Interviewer: The target is a peptide maturation system acyl carrier-related protein from Ruminiclostridium, possibly just one domain.

Its sequence is MEREEVVKKLINMFNDMFNKKIDNTMSDEHYFSNKLGISPRELVYYFLEVETQYGVRIPEKCIADGSFCTINKTADILLSLN

The starting antibody Fv is VH: QVQLKQSGPGLVAPSQSLSITCTVSGFSLTRYLVSWVRQPPGKGLEWLGVIYAFGGTDYNSALKSRLTISKDNSKSQVFLKMNSLQSEDTARYYCASSYFLSFQLEYWGQGTSVTVSA VL: DVLMTQSPLSLPVSLGDQASISCRSSQSLLYKDGTNYLEWYLQKPGQSPKLLIYKASNRFSGVPNRFSGSGSGTDFTLKISRVEAEDLGVYYCFQSRHDPDTFGGGTKLEIK

The predicted pose of the binder on its target:
């Protein structure tokens, strides 16, 4: 998988799910920040959608250690699963 | 051997604050959410709020201005604070936990009986 | 907020009867992946609530198979095929689909 394409897909999914218009300049922003502004329940749904769209199971440790917190870090997780 | 053990006051004066601690064992607060639920005497269950594994919170719409839920992951403790107590806040208060990707409340504390009286 | 309406409020039974408890929600609890975020809890006298059914139809660990949940969207049912003395108490439905989470008003299962 190409990193640039993963980041683009994650942004498209975020915007579609939450009716937002974020772009690549916001890929290091925390999901709960004012710029991204989703709720904790919305983050759980985004996590599940990411698993579905990539056909993967994201390891529990990535959630527990806080790695699932930005678009860029989510991309890092996905690239590591290959 | 999942356990949620609660501590807190039994009797509280009107207009004072309630503080209850839920101490958890057998799971990590970085992987589980904790919700608070209360039950007035002879009445049904009322959901109060939740703290997620990531630290985000959500609250009962009617009580939001008076509630604060917080946690200390290293001490395995979740805290409920409720301000400006009135007689209507007399209830048994429960903490309950769920795996962070699930919302069903799988494990419950024993409850803390709180009476608000003049 | 999602309103959860249970019926009946009280359900008198004899031991060995079948029992059926209804729960209706003011909004759909169905997520796009086919999951219904609807739970059933039992609170026996003097005890904390206990999870019986999650995601509308799944029995939690240790729950006898005489309990079954069904339904989708806004209409859900809990059935007990043969009521035992240990089943007496108050049953609550609970939605975990929409913020904030909400309980139904409860259904008391009691002996005639």
């Amino acid at each position: 998988m190409e990193r640039e394409e993963v980041v683009k897909k994650l942004i498209n999914m975020f915007n579609d799910m939450f009716n937002k218009k974020i772009d690549n300049t916001m890929s290091d922003e925390h999901y709960f920040s004012n710029k991204l502004g989703i709720s904790p329940r919305e983050l759980v749904y985004y996590f599940l959608e990411v698993e579905t769209q990539y056909g993967v199971r994201i390891p529990e440790k990535c959630i527990a250690d806080g790695s699932f917190c930005t678009i860029n870090k989510t991309a890092d997780i996905l690239l590591s699963l290959n | 051997q999942v356990q949620l053990k609660q501590s807190g006051p039994g009797l509280v004066a009107p207009s004072q604050s309630l503080s209850i601690t839920c101490t958890v064992s057998g799971f990590s607060l970085t992987r589980y959410l904790v919700s608070w639920v209360r039950q007035p005497p002879g009445k049904g269950l009322e959901w109060l709020g939740v703290i997620y594994a990531f630290g985000g919170t959500d609250y009962n719409s009617a009580l939001k201005s008076r509630l604060t839920i917080s946690k200390d992951n290293s001490k395995s403790q979740v805290f409920l604070k409720m301000n400006s107590l009135q007689s209507e806040d007399t209830a048994r208060y429960y903490c309950a936990s769920s795996y962070f990707l699930s919302f069903q409340l799988e494990y419950w504390g024993q409850g803390t009986s709180v009476t608000v009286s003049a | 907020d999602v309103l959860m309406t249970q019926s009946p409020l009280s359900l008198p039974v004899s031991l060995g009867d079948q029992a059926s408890i209804s729960c209706r929600s003011s909004q759909s609890l169905l997520y796009k992946d086919g999951t219904n975020y609807l739970e059933w809890y039992l609170q026996k006298p003097g005890q904390s609530p206990k999870l019986l059914i999650y995601k509308a139809s799944n029995r939690f660990s240790g729950v006898p198979n005489r309990f079954s949940g069904s339904g989708s969207g806004t209409d859900f049912t809990l059935k007990i095929s043969r009521v035992e003395a240990e089943d007496l108490g108050v049953y609550y439905c609970f939605q975990s689909r929409h913020d904030p989470d909400t309980f139904g008003g409860g259904t008391k299962l009691e002996i005639k």

How does it sit?

Designer: Every structure and binding effect here is computed, not measured, and numbering is sequential along each chain. The heavy-chain loops cover target F32, P40, L43, V44, F47, E60, I63 and A64. The light-chain loops meet target Y45 and form salt bridges with R41 and E49.

Interviewer: We begin with heavy-chain F to S at position 103 and light-chain R to N at position 97. F103 rests on target R41 and V44; R97 lies against Y45, with a backbone hydrogen bond. Does the modelled complex tighten or loosen?

Designer: Neither; it is about unchanged, so the starting design stays. Both positions lose steady contact, but the pose shifts, and new contacts from heavy-chain T30 and R31 may compensate.

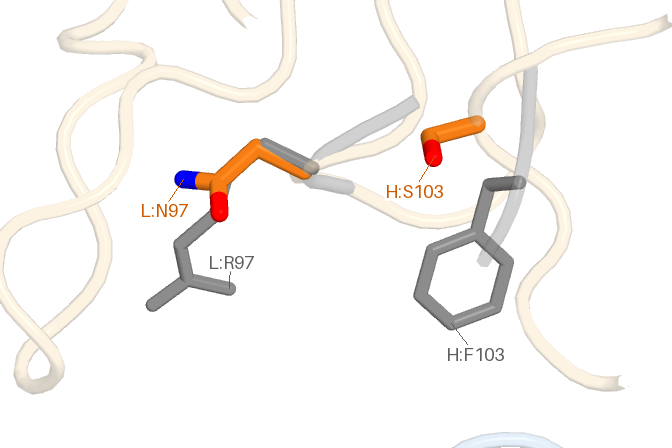
Heavy-chain F103S and light-chain R97N, old side chains gray and new orange, with no target residues (blue elsewhere) near enough to draw. Throughout, dashed lines are the polar contacts of just the one model drawn; a bond that most other predictions lack is treated as absent in the text.

Interviewer: Heavy-chain G56 grazes target F32 and P40. What is the expected outcome of G to M at position 56?

Designer: Probably diminished binding. Methionine packs against both, but may be too long to fit comfortably.

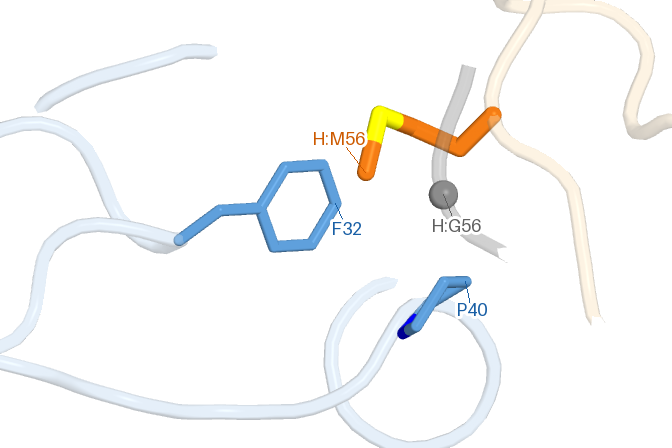
Heavy-chain G56M with target F32 and P40.

Interviewer: Take heavy-chain F to V at position 54 with light-chain D to L at position 99. F54 touches target F32, L43 and I63; D99 salt-bridges R41. Does this step sacrifice predicted strength?

Designer: Yes, it does. Valine retains only I63, and leucine touches R41 without pairing with its charge. Uncovering the hydrophobic patch is a plausible cost, though the mutations aren't separated.

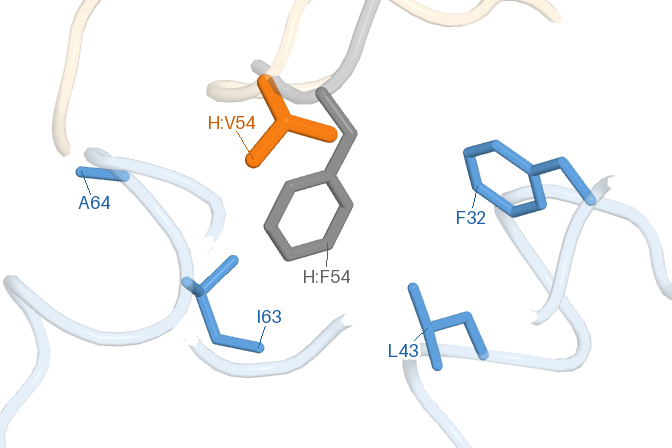
Heavy-chain F54V with target F32, L43, I63 and A64.

Interviewer: Now heavy-chain Y to R at position 99 and F to R at position 100. Y99 hydrogen-bonds to target E60, and F100 contacts I63. Is binding lost in the model?

Designer: Yes, it declines. R99 finds no steady partner. R100 salt-bridges target E51 and E60 but approaches target R57, so repulsion and the lost tyrosine contact may outweigh those gains.

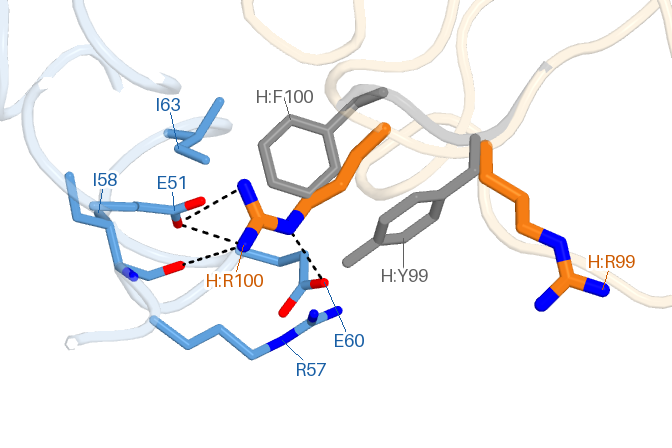
Heavy-chain Y99R and F100R with target E51, R57, E60 and I63.

Interviewer: Light-chain S96 makes a backbone hydrogen bond to target R41, and light-chain D101 a salt bridge. Are S to W at position 96 and D to E at position 101 together predicted to improve on the running best?

Designer: No, they are a large step backward. The variant has no reliable placement on the target. Both side chains grow, so crowding around R41 is one guess.

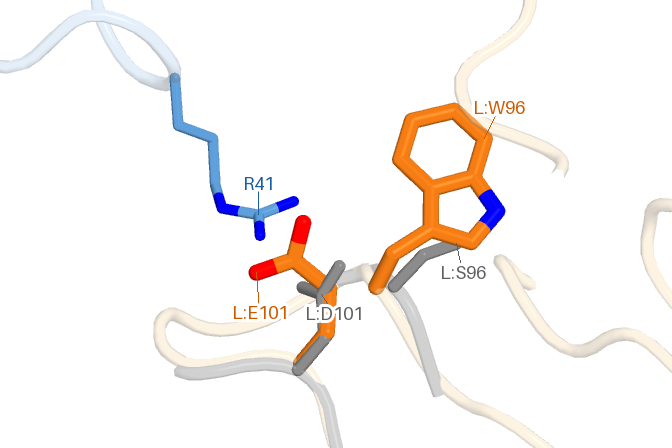
Light-chain S96W and D101E with target R41.

Interviewer: Heavy-chain L101 leans on target F47. Does L to Q at position 101 tighten or loosen the computed complex?

Designer: It tightens it, and this becomes the running best. Glutamine contacts target L48 instead. A polar tip may suit a partly exposed spot, but the contacts alone don't explain the gain.

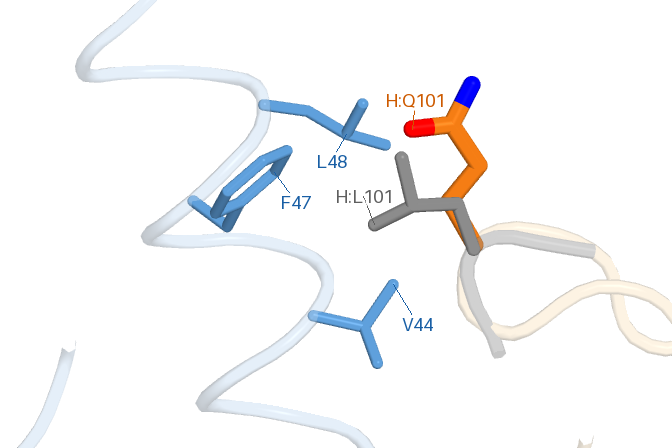
Heavy-chain L101Q with target V44, F47 and L48.

Interviewer: What is expected from heavy-chain F to I at position 100 with Q to L at position 101? F100 now touches target F47 and I63, and Q101 touches L48.

Designer: Probably weaker binding. Isoleucine leaves F47 for E60, I63 and A64, while leucine spreads across F47, L48, E60 and I63. Despite the wider contact, putting greasy groups against charged E60 may be costly.

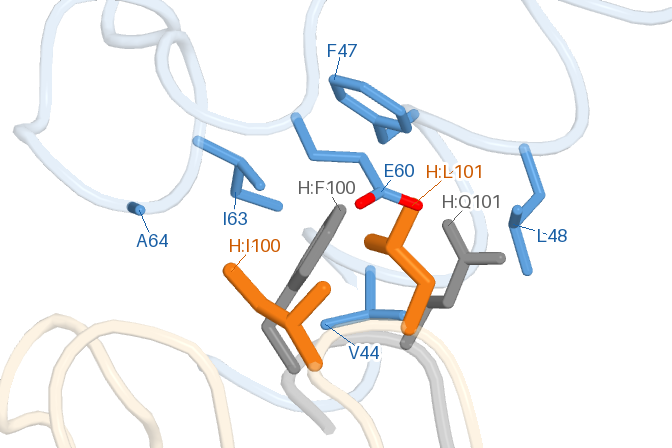
Heavy-chain F100I and Q101L with target F47, L48, E60, I63 and A64.

Interviewer: Consider heavy-chain R to S at position 31 and light-chain K to R at position 32. In the running best, R31 salt-bridges target E60, while K32 only brushes M17 and E49. Is predicted strength sacrificed?

Designer: No, it improves, and both mutations carry forward. Serine hardly reaches E60, but R32 salt-bridges target D16 and lies against M17. Arginine's reach and flat, charged tip plausibly suit that pair, though either mutation could be responsible.

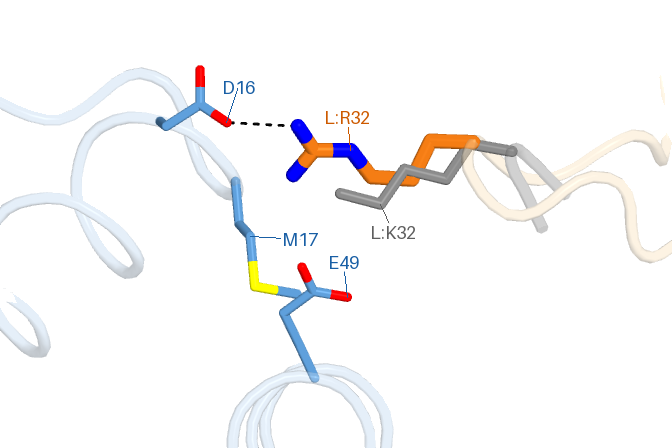
Light-chain K32R with target D16, M17 and E49.

Interviewer: Is modelled binding lost with heavy-chain F to L at position 103 and light-chain R to N at position 32? F103 spans target R41, V44 and Y45; R32 holds D16 and M17.

Designer: Yes, it falls. Leucine keeps only V44, and short, neutral asparagine has no lasting contact. Heavy-chain Y99 also loses its hydrogen bond to E60. Any of these could contribute.

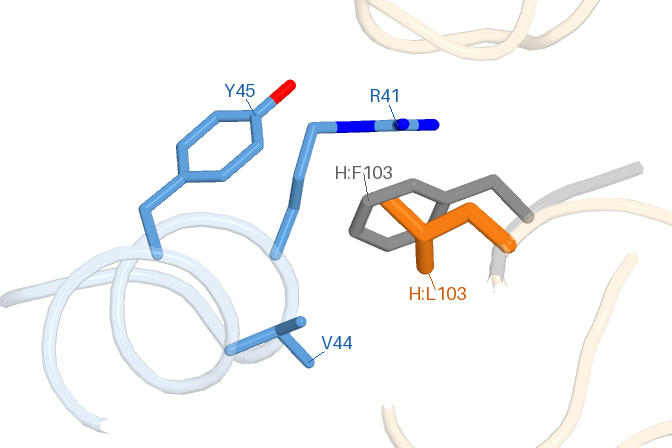
Heavy-chain F103L with target R41, V44 and Y45.

Interviewer: With those same contacts at stake, is heavy-chain F to S at position 103 plus light-chain R to I at position 32 a predicted improvement?

Designer: No, a major setback. Neither replacement engages the target steadily, and light-chain D99 stops packing against R41. Serine was tolerated earlier with a different partner mutation and a shifted pose, so giving up both footholds may be the problem.

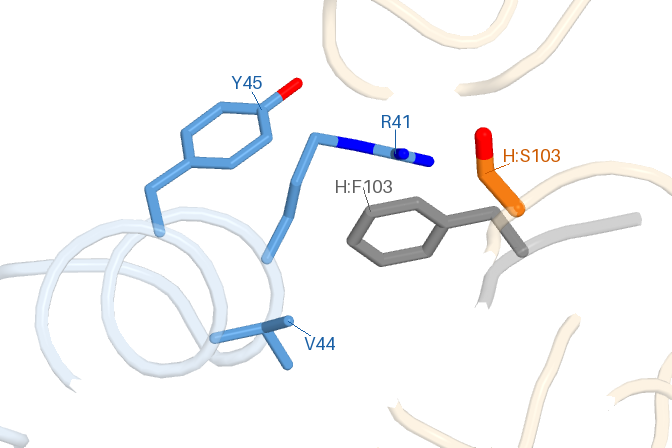
Heavy-chain F103S with target R41, V44 and Y45.

Interviewer: Heavy-chain F100 sits on target F47 and I63. Does F to I at position 100, alone, tighten or loosen the modelled complex?

Designer: It loosens it. Isoleucine keeps I63 but loses F47. Heavy-chain S31 and Q101 gain hydrogen bonds, which apparently don't replace the aromatic contact in this design.

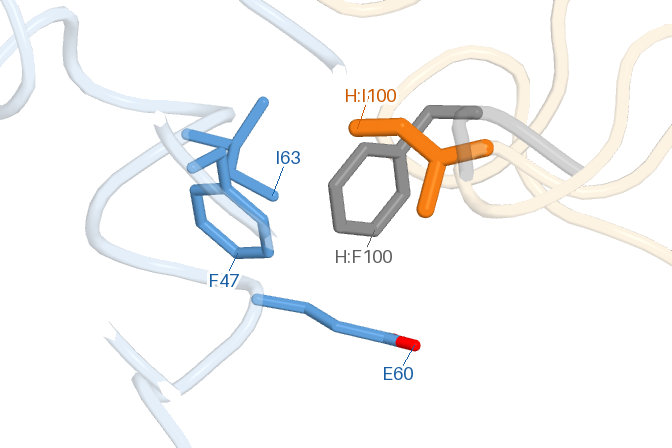
Heavy-chain F100I with target F47, E60 and I63.

Interviewer: Next come heavy-chain F to L at position 103 and light-chain R to F at position 97. F103 covers target R41, V44 and Y45, while R97 now only skims R41 and Y45. What is the expected outcome?

Designer: Probably much weaker binding. Leucine loses R41. F97 settles against Y45, but light-chain Y31 comes off it, suggesting the rings compete for room. The contacts of light-chain R32 with M17 and heavy-chain Y99 with E60 also thin out.

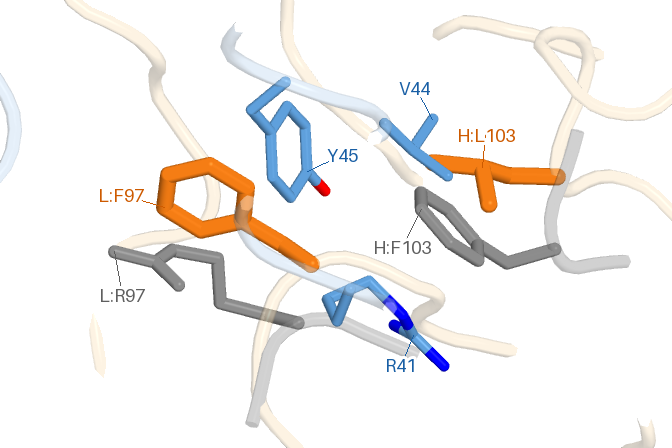
Heavy-chain F103L and light-chain R97F with target R41, V44 and Y45.

Interviewer: Heavy-chain T30 touches target A64, and light-chain Y31 touches Y45. Do T to Y at position 30 and Y to R at position 31 sacrifice computed strength?

Designer: No, it is roughly preserved, and the running best stands. Y30 still meets A64. Light-chain R31 keeps Y45, hydrogen-bonds to its backbone and salt-bridges E49. Those polar gains may merely offset the lost ring and the cost of shedding water.

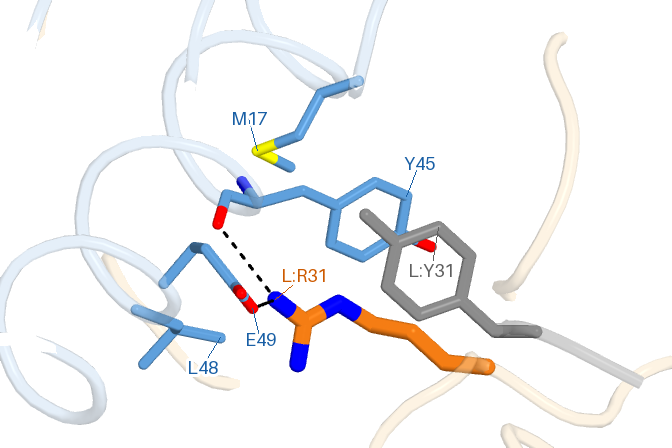
Light-chain Y31R with target M17, Y45, L48 and E49.

Interviewer: Is predicted binding lost with heavy-chain Y to D at position 99 and light-chain Y to F at position 37? Y99 packs against and hydrogen-bonds to target E60; Y37 rests on Y45.

Designer: Yes, it drops sharply. F37 keeps Y45, but aspartate makes no stable contact. A negative charge near E60 is the likelier culprit, although the missing Y37 hydroxyl could matter too.

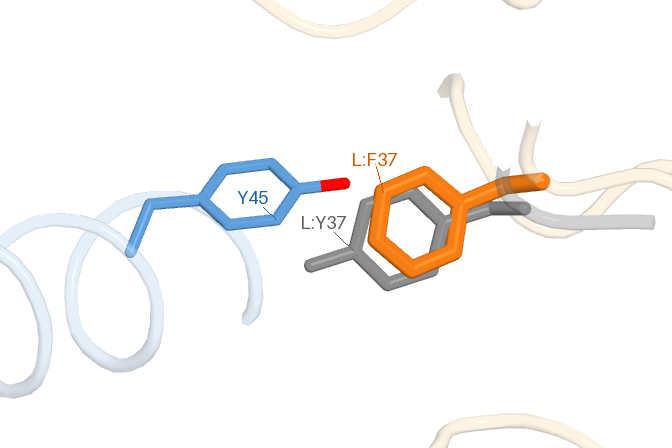
Light-chain Y37F with target Y45.

Interviewer: Heavy-chain Y52 lies over target P40 and R41. Is Y to K at position 52 predicted to beat the running best?

Designer: No, it falls far behind, with no trustworthy bound arrangement. Presumably a flat ring suits proline, whereas lysine removes that surface and brings positive charge toward R41.

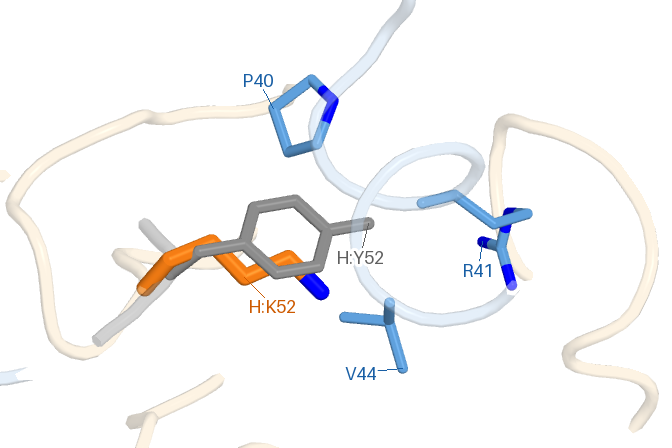
Heavy-chain Y52K with target P40, R41 and V44.

Interviewer: Light-chain S96 has that backbone hydrogen bond to target R41. Does S to T at position 96 tighten or loosen the modelled complex?

Designer: Neither, so serine stays. Threonine keeps the bond, as one might expect when a backbone interaction meets only a little extra bulk.

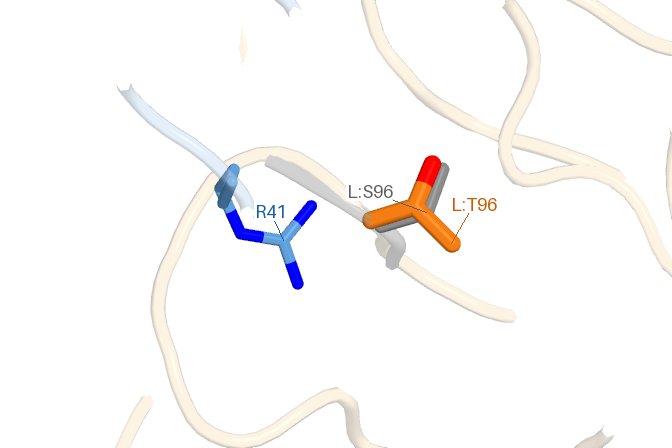
Light-chain S96T with target R41.

Interviewer: What is expected from heavy-chain G to A at position 56 with light-chain D to L at position 99? G56 scarcely touches target F32 and P40; D99 salt-bridges R41 and hydrogen-bonds to S39.

Designer: Probably improved binding, and both join the running best. Alanine nestles against F32 and P40, perhaps filling a gap too small for methionine. Leucine gives up the polar bonds but stays against R41, which gains a hydrogen bond from heavy-chain Y52. Leucine also appeared in a weaker pair, so its own contribution is unclear.

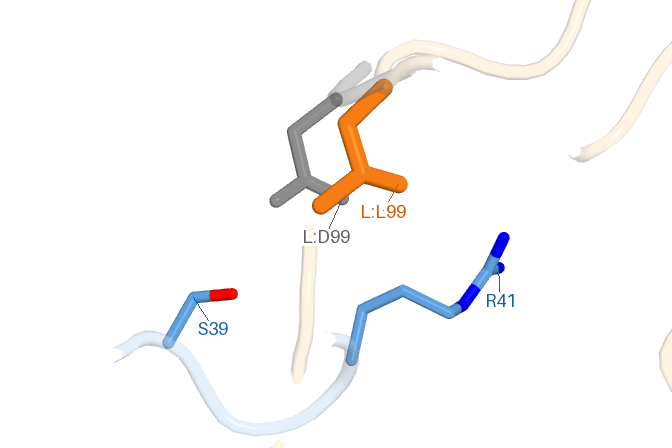
Light-chain D99L with target S39 and R41.

Interviewer: Heavy-chain F100 now contacts target F47, E60 and I63. In this background, does F to I at position 100 sacrifice predicted strength?

Designer: No, it is about preserved, though phenylalanine stays. Isoleucine retains only E60, and heavy-chain S31 and Y99 lose their hydrogen bonds to it. New contacts from heavy-chain A53 and Q101 and light-chain Y31 may compensate, so this mutation's cost seems to depend on its surroundings.

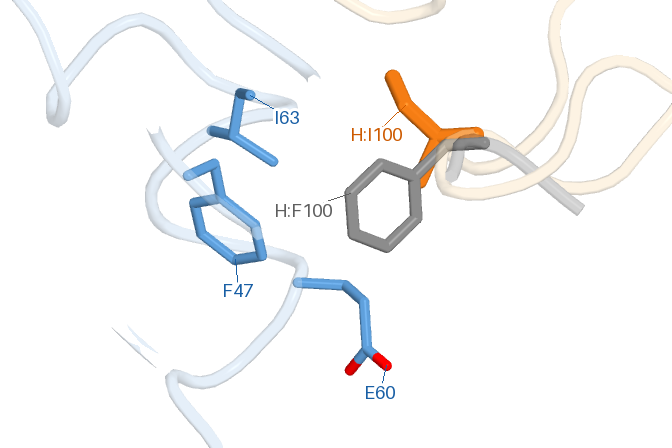
Heavy-chain F100I with target F47, E60 and I63.

Interviewer: Which design is best overall?

Designer: The one with heavy-chain R31S, G56A and L101Q and light-chain K32R and D99L. It is predicted to bind far better than the start, with a confidently modelled interface.

Its sequence is VH: QVQLKQSGPGLVAPSQSLSITCTVSGFSLTSYLVSWVRQPPGKGLEWLGVIYAFGATDYNSALKSRLTISKDNSKSQVFLKMNSLQSEDTARYYCASSYFQSFQLEYWGQGTSVTVSA VL: DVLMTQSPLSLPVSLGDQASISCRSSQSLLYRDGTNYLEWYLQKPGQSPKLLIYKASNRFSGVPNRFSGSGSGTDFTLKISRVEAEDLGVYYCFQSRHLPDTFGGGTKLEIK

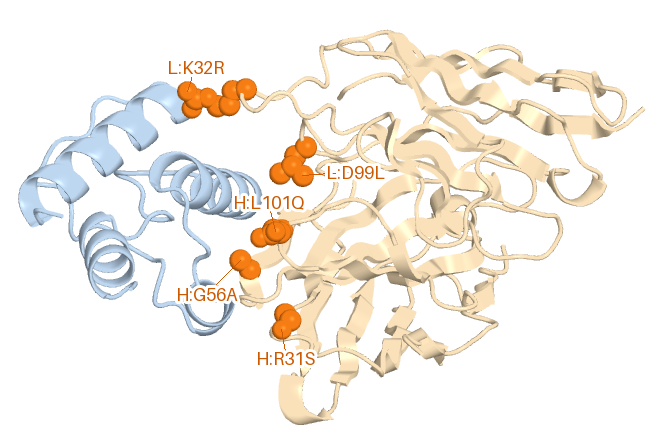
The final complex, target pale blue and binder pale orange, with side chains that differ from the start as orange spheres.

Interviewer: What does this target want from a binder?

Designer: The predictions favor aromatic cover for its hydrophobic surface: heavy-chain Y52 over target P40 and R41, F54 over F32, L43 and I63, and F103 over R41, V44 and Y45. Heavy-chain F100 suits target F47, though isoleucine can match it in one background. They also favor small alanine at heavy-chain 56, glutamine at heavy-chain 101, and heavy-chain Y99 and S31 hydrogen-bonding to target E60.

On the light-chain side, they favor R32 reaching target D16 and M17, Y31 and Y37 against Y45, and serine or threonine at 96 with D101 beside R41. Light-chain 99 need not be acidic. Many of these preferences rest on paired mutations and remain tentative.

They argue against long side chains at heavy-chain 56, crowding around target R41 and Y45, and replacing the heavy-chain rings at 52, 99 or 100 with charged residues. Extra contacts or salt bridges alone don't ensure better predicted binding.